Side-chain replacements in a minibinder against a DUF255 domain

A tryptophan in a target loop, two positions before a proline, was the most distinctive residue of the site, which was otherwise largely helical. The target was a DUF255 domain-containing protein from Flavobacteriales, and the binder was a 79-residue minibinder. All structures and outcomes reported here were computed; none was measured.

Target sequence: MRACVAWIVLLWALFGAQPATAQHDVDLEQWRAWYREAAASQTGSVMVGHMASDCGTCEGHPLSHGFLAVSNLMVADELWNPLEKIEIFNAWQPVLESAVAALPEHPDLALLRLGVQTHVPSILNYSNNTRADRLLVERALAQGHWSTDRIHAAFVRDFLMYLKSL

Starting binder: LRELIRERRRRRREKRRKFERWLEREIREFPEELREIFRRNPPEEARRLFEREVREFIEFVYISYALLKWEFDYLKLLQ

The predicted pose of the binder on its target:
């Protein structure tokens, strides 16, 4: 009866030994820039367009899935039709959660989920991770995770201050 | 910055107008949906279904307004 446990452990060991940042298929600074542009203009459809054109090798990468999921969730922001908003949420919220589950300590994914969970209406019941994700983002900022991406570091600081004003 | 704020306000107003027109149609069509319940069902079942449909429609309107407020408002970050 321990064979299922052995296979689960083996799969976790193999998956956990493959850091997403080592793949180098993702231009993370560029994706961060598109996310900032979408956030500033409320145009998630622009981010989706950029991701689709850039995503030739991003299949199977948790970072790319996280950014793609958020870009589609931000499209729902643009819509007036609540039925379409719900369809987008049901399609893409699980993709975002799956990406975070694959890289649970990655500050860029925590920031993305924090952004979604702090802005969706409470009736979607999607806000359980805001405290943990905020702490992870705050620690990452303090530890210099974004030190080589100064524009994004400034964005993260401003975002965290904005959240405190809520 | 001023131009971003003006454009976002313009888009919000347009979104609200489209939403309100859509919701007005849903409200106009709802009484006929209720009348169909009585046409298609025995009286006891029709009463139960009517009560459920009214409750669900009220919830639908509430949820629809709540979802309209789904916005990523980063404007304070830019000030």
């Amino acid at each position: 009866m321990r064979a299922c446990v052995a296979w689960i452990v083996l799969l976790w060991a193999l998956f956990g030994a493959q850091p997403a940042t080592a793949q180098h298929d993702v231009d993370l600074e560029q994706w961060r820039a598109w996310y900032r542009e979408a956030a500033a203009s409320q145009t998630g459809s622009v981010m989706v367009g950029h991701m689709a054109s850039d995503c030739g090798t991003c299949e199977g990468h948790p970072l790319s899935h996280g950014f793609l999921a958020v870009s589609n969730l931000m499209v729902a922001d643009e819509l007036w039709n609540p039925l379409e908003k719900i369809e987008i949420f049901n399609a893409w919220q699980p993709v975002l959660e799956s990406a975070v589950a694959a890289l649970p300590e990655h500050p860029d994914l925590a920031l993305l989920r924090l952004g979604v969970q702090t802005h969706v209406p409470s009736i979607l019941n999607y806000s359980n991770n805001t405290r943990a994700d905020r702490l992870l983002v705050e620690r990452a900022l303090a530890q210099g995770h974004w030190s080589t991406d100064r524009i994004h570091a400034a964005f993260v600081r401003d975002f965290l201050m904005y959240l405190k004003s809520l | 910055l001023r131009e971003l704020i003006r454009e976002r306000r313009r888009r919000r107003r347009e979104k609200r107008r489209k939403f309100e027109r859509w919701l007005e149609r849903e409200i106009r069509e709802f009484p006929e949906e209720l009348r169909e319940i009585f046409r298609r069902n025995p009286p006891e079942e029709a009463r139960r279904l009517f009560e459920r449909e009214v409750r669900e429609f009220i919830e639908f309107v509430y949820i629809s307004y709540a979802l309209l407020k789904w916005e990523f408002d980063y404007l304070k970050l830019l000030q």

In the starting model, the binder's first helix ran past target W80 and P82, and its second met target P82, I123 and L124. A loop carrying binder W70 and F72 lay against mostly nonpolar target residues, and a short third helix reached target Y35, F159 and Y162.

Trial 1. Once F19N/L67V was in the sequence, predicted affinity was far lower than that of the starting design. Binder F19, in the first helix, had rested on target W80 and P82, and binder L67, in the second, on target P82, I86, I123 and L124. The variant could not be placed reliably. Both replacements removed nonpolar surface, and their effects could not be separated.

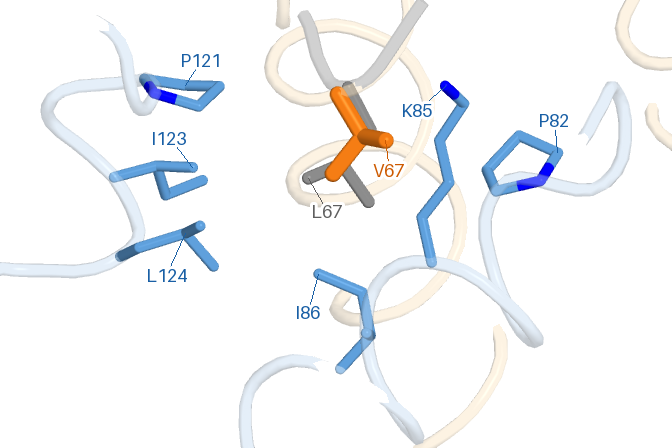
L67V near target P82, I86, I123 and L124, with the old side chain gray, the new one orange and target residues blue. Only one of the repeated predictions is pictured each time, with dashes for its possible hydrogen bonds; a bond that most other predictions lack is treated as absent in the text.

Trial 2. K15A/E71L was predicted to bind much more weakly than the best design so far. Binder K15, in the first helix, had formed a salt bridge with target D77, hydrogen-bonded to its backbone and leaned on target L79 and W80. Binder loop residue E71 had only grazed the target. No dependable complex emerged. Losing the lysine's reach and charge was the likelier cause, although it was not tested alone.

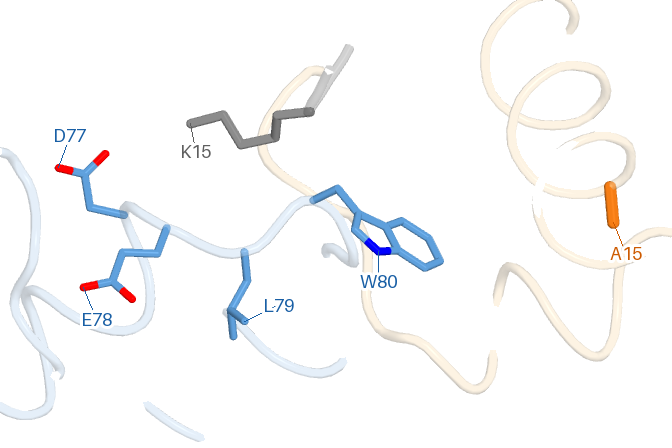
K15A, laid onto the earlier design's pose, near target D77, L79 and W80.

Trial 3. In the predictions, K69P/L77F appeared to be neutral and was not kept. Binder position 69, at the end of the second helix, made no lasting target contact with either residue. Binder L77, in the third helix, had touched target D158, F159 and Y162. Phenylalanine retained D158 and Y162 but lost F159, suggesting that a ring offered no advantage there.

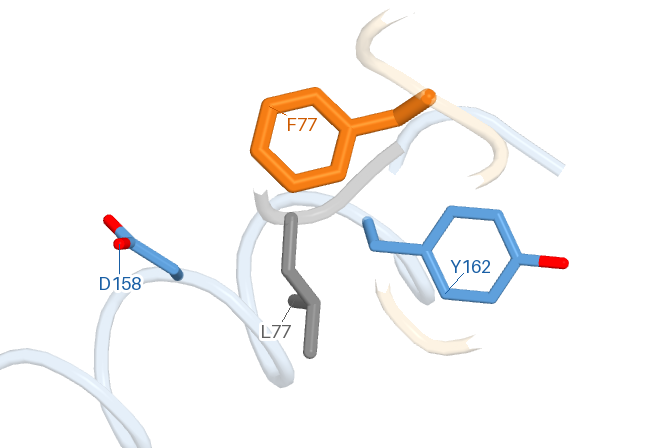
L77F near target D158 and Y162, with the old binder laid onto the new pose.

Trial 4. E71N/L77M left predicted binding essentially where it was. Binder N71 hydrogen-bonded to target Q42 and, through backbone atoms, to target D77 and H119. The flexible binder M77 kept the leucine's partners and added target F155, while binder L67 lost target I123. The added contacts brought no net benefit, and the starting design was retained.

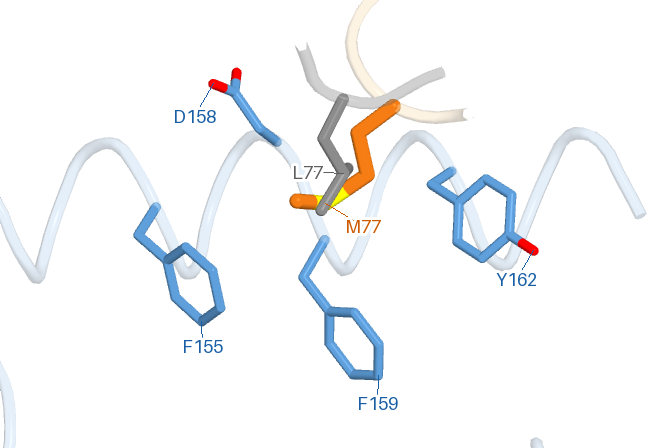
L77M near target F155, D158, F159 and Y162.

Trial 5. With F19E in place, predicted affinity fell sharply. Binder F19 had lain against the rings of target W80 and P82, whereas the glutamate variant had no reliable bound position. A carboxylate is costly to remove from water and was probably a poor partner for this nonpolar surface.

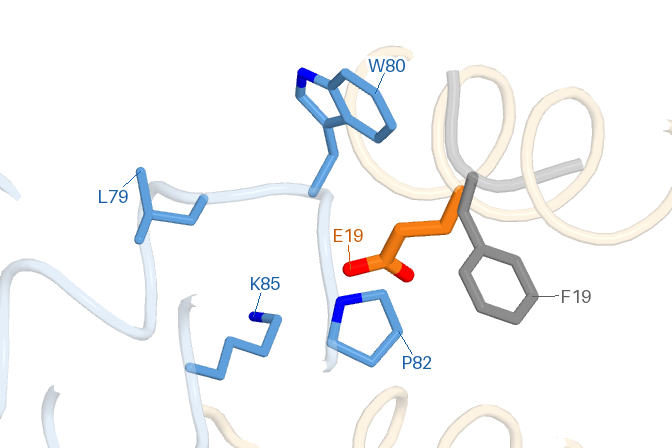
F19E near target L79, W80, P82 and K85.

Trial 6. R12Y/W70M was modelled as a far weaker binder than the best design so far. Binder R12, in the first helix, had merely brushed target Q42. Binder W70 had been enclosed by target L73, A76, D77, K85, F89, V120, P121 and L124. The variant's placement was uncertain. Methionine probably could not fill the space of the broad indole ring, though R12Y may have contributed.

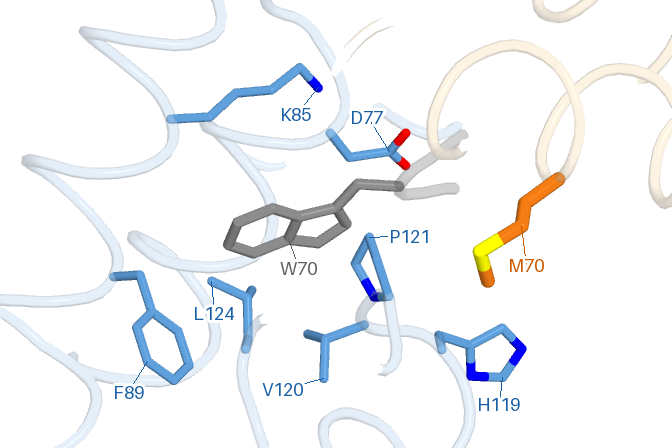
W70M, laid onto the earlier design's pose, near target K85, F89, V120, P121 and L124.

Trial 7. According to the calculations, F19N alone severely compromised binding. No trustworthy complex was obtained, so this replacement was sufficient to account for trial 1, and the effect of L67V remained unknown. Because neutral asparagine fared like charged glutamate, the likely cause was loss of the phenyl ring against target W80 and P82 rather than charge alone.

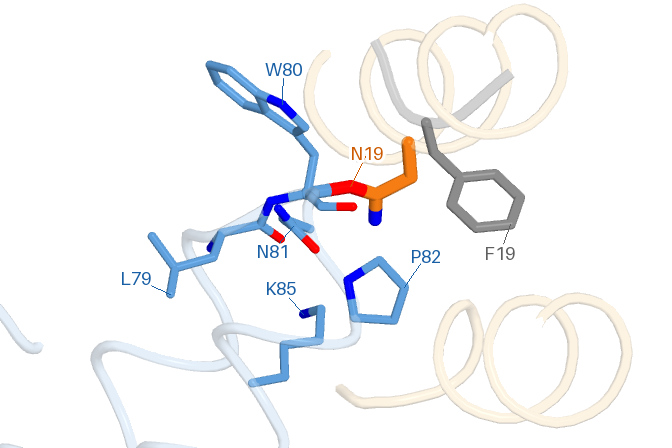
F19N near target W80, N81 and P82.

Trial 8. W22Y/F60I pushed predicted binding downward. Binder W22, in the first helix, had spanned target W80 and P82, but the smaller tyrosine reached only W80. Binder F60, in the second helix, had lightly touched target L83, and isoleucine made no consistent contact. Reduced coverage around the target proline was a plausible cause, but neither replacement was isolated.

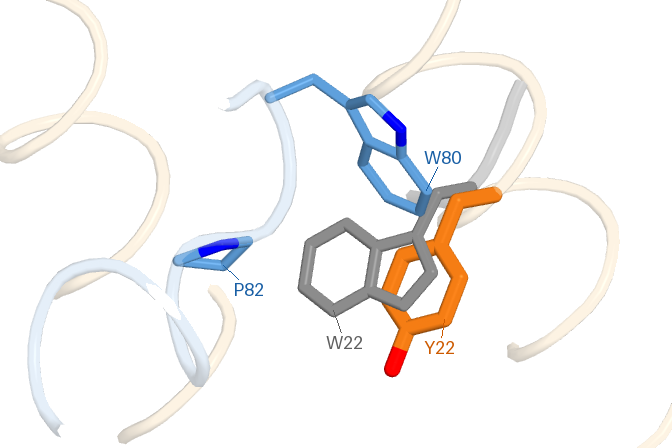
W22Y near target W80 and P82.

Trial 9. Once E7R/K69A was introduced, predicted affinity was higher, and this variant became the best design so far. Binder R7, in the first helix, only grazed target S41, and binder position 69 still had no steady partner. Elsewhere, binder L67 gained a backbone hydrogen bond to target K85, and target L73 met binder F72 instead of W70. The benefit may have been indirect and could not be assigned to either replacement.

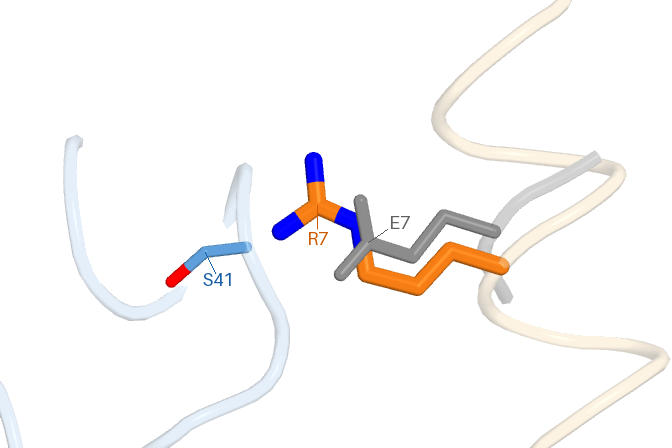
E7R near target S41.

Trial 10. K15W/L77Y was predicted to bind far more weakly than the best design so far. Binder W15 still touched target W80 but lost the lysine's hydrogen bond to the target D77 backbone and its contact with target L79. Binder Y77 kept target D158, F159 and Y162 but lost F155. A new salt bridge from binder R12 to target D77 did not compensate. With trials 2 and 3, this pointed to the lysine's removal as the likelier cause.

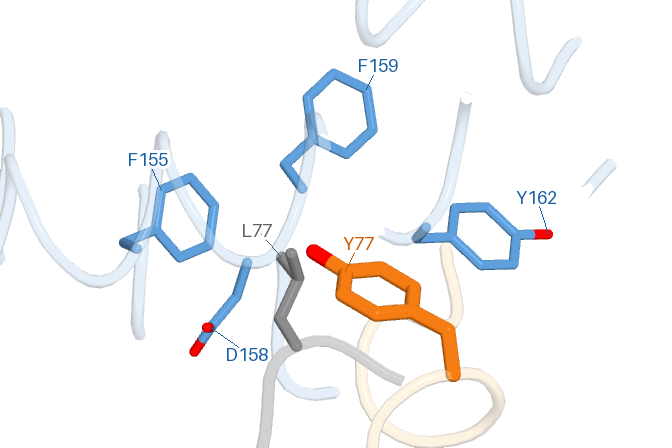
L77Y near target F155, D158, F159 and Y162, with the old binder laid onto the new pose.

Trial 11. In the models, F60Q/L75T appeared to make little difference and was not carried forward. Binder Q60 skimmed target L83 as phenylalanine had. Binder T75, in the third helix, gave up the leucine's marginal contact with target A40 and Q42. Both positions seemed peripheral enough to accept polar residues, which hinted that W22Y had mattered more in trial 8.

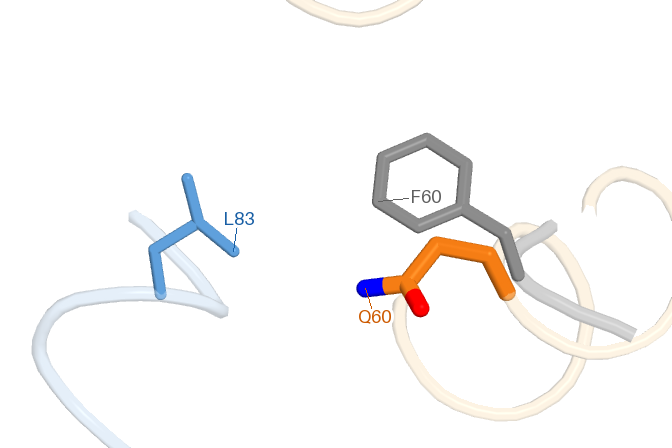
F60Q near target L83.

Trial 12. K18W/F72M drove predicted binding steeply downward. Binder K18, in the first helix, had leaned on target W80. Binder F72 had sat among target L73, M74, V116 and H119, with backbone hydrogen bonds to target Q42 and D77. The variant could not be positioned with confidence. Losing the rigid ring may have unseated the loop, or the new tryptophan may have crowded target W80.

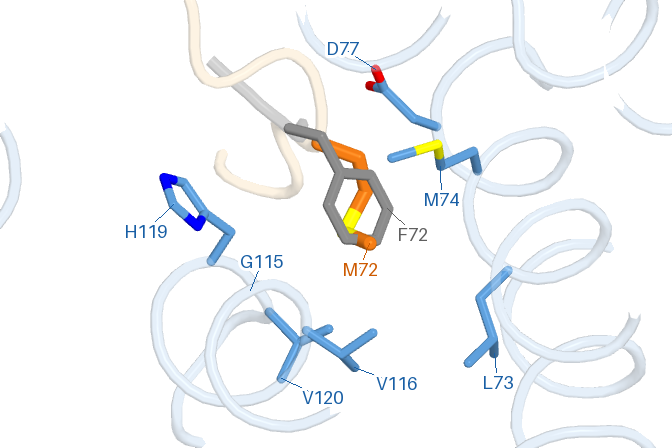
F72M near target L73, M74, V116 and H119.

Trial 13. With R28E added, predicted affinity rose, giving a new best design so far. Neither residue at this position in the binder's first helix held a target contact. Elsewhere, binder W22 gained target L83, binder Y74 gained target F155, and binder L68 formed a backbone hydrogen bond to target K85. Glutamate may have eased repulsion within the arginine-rich helix, but no direct contact explained the gain.

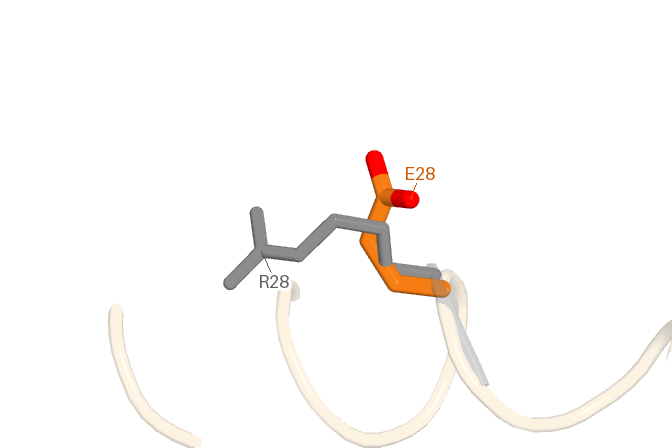
R28E, with no target residue close enough to be drawn.

Trial 14. R8M was expected to bind more weakly than the best design so far. Binder R8, in the first helix, had both touched and hydrogen-bonded to target Q42. Methionine preserved only the touch, and the backbone bond from binder L68 to target K85 also disappeared. This polar target loop apparently favored a hydrogen-bond donor over length alone.

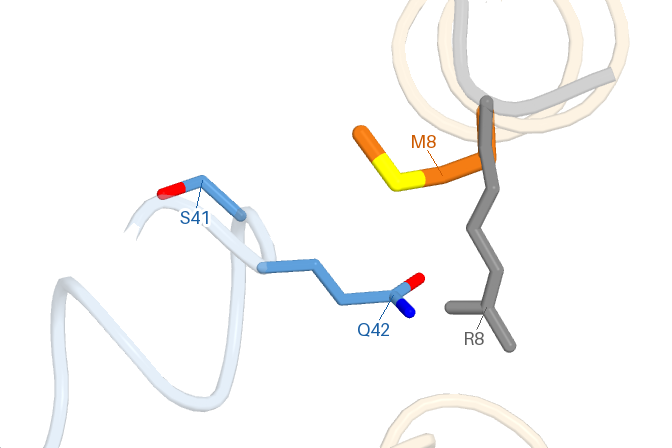
R8M near target S41 and Q42.

Trial 15. By prediction, L4R/R9E appeared neutral and was set aside. Near the start of the binder's first helix, L4 had brushed target A40 and S41, and R4 brushed only A40. Binder position 9 had no stable partner before or after. Such slight involvement probably explained the tolerance of altered charge.

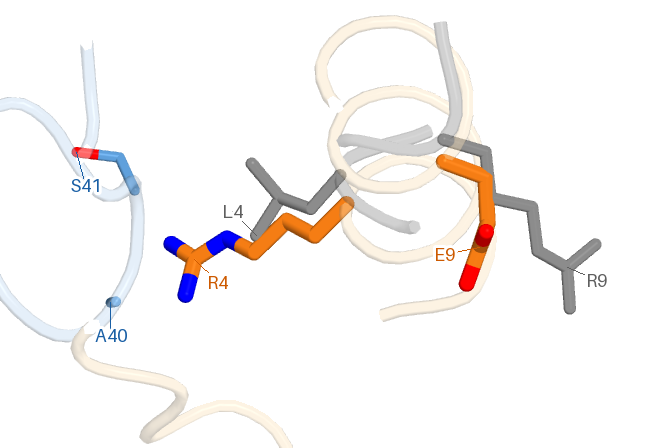
L4R/R9E near target A40 and S41.

Trial 16. P31I/A66V moved predicted binding upward and was kept. Binder A66, in the second helix, had touched target I123, and the larger valine also reached target P121. Binder position 31 stayed clear of the target, although removing proline may have regularized the first helix. Binder K15 gained a hydrogen bond to the target L79 backbone, and binder L68 met target W80. Either replacement could have contributed.

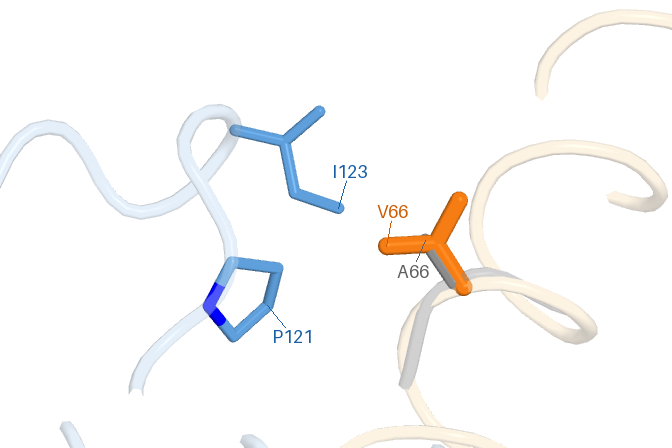
A66V near target P121 and I123.

The best design overall came from trial 16 and carried E7R/R28E/P31I/A66V/K69A. It was predicted to bind far better than the starting design, and its interface was modelled with confidence.

Final binder: LRELIRRRRRRRREKRRKFERWLEREIEEFIEELREIFRRNPPEEARRLFEREVREFIEFVYISYVLLAWEFDYLKLLQ

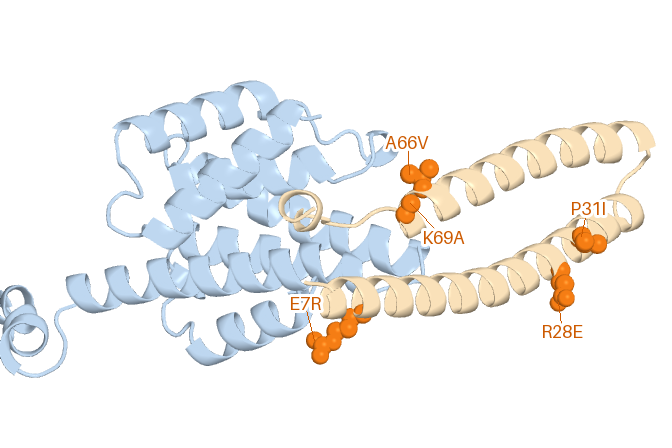
The final complex, with the target pale blue, the binder pale orange and side chains differing from the start shown as orange spheres.

The predictions favored large nonpolar rings at the center of the site: binder F19 and W22 over target W80 and P82, binder W70 beside target F89, V120 and L124, and binder F72 beside target M74, V116 and H119. Only F19 was tested alone. Aliphatic binder residues V66 and L67 covered the target surface from P121 to L124. Long hydrogen-bond donors were favored at the polar margins, with binder R8 at target Q42 and, less directly established, binder K15 at the target D77 and L79 backbone.

Binder Y74 reached target Y35 and F159 but was never varied, and binder position 77 appeared to accept leucine, methionine or phenylalanine. Positions away from the interface also offered predicted gains. The predictions argued against polar residues at binder position 19, loss of the donor at position 8 and, from paired replacements only, removing K15 or shrinking W22, W70 or F72.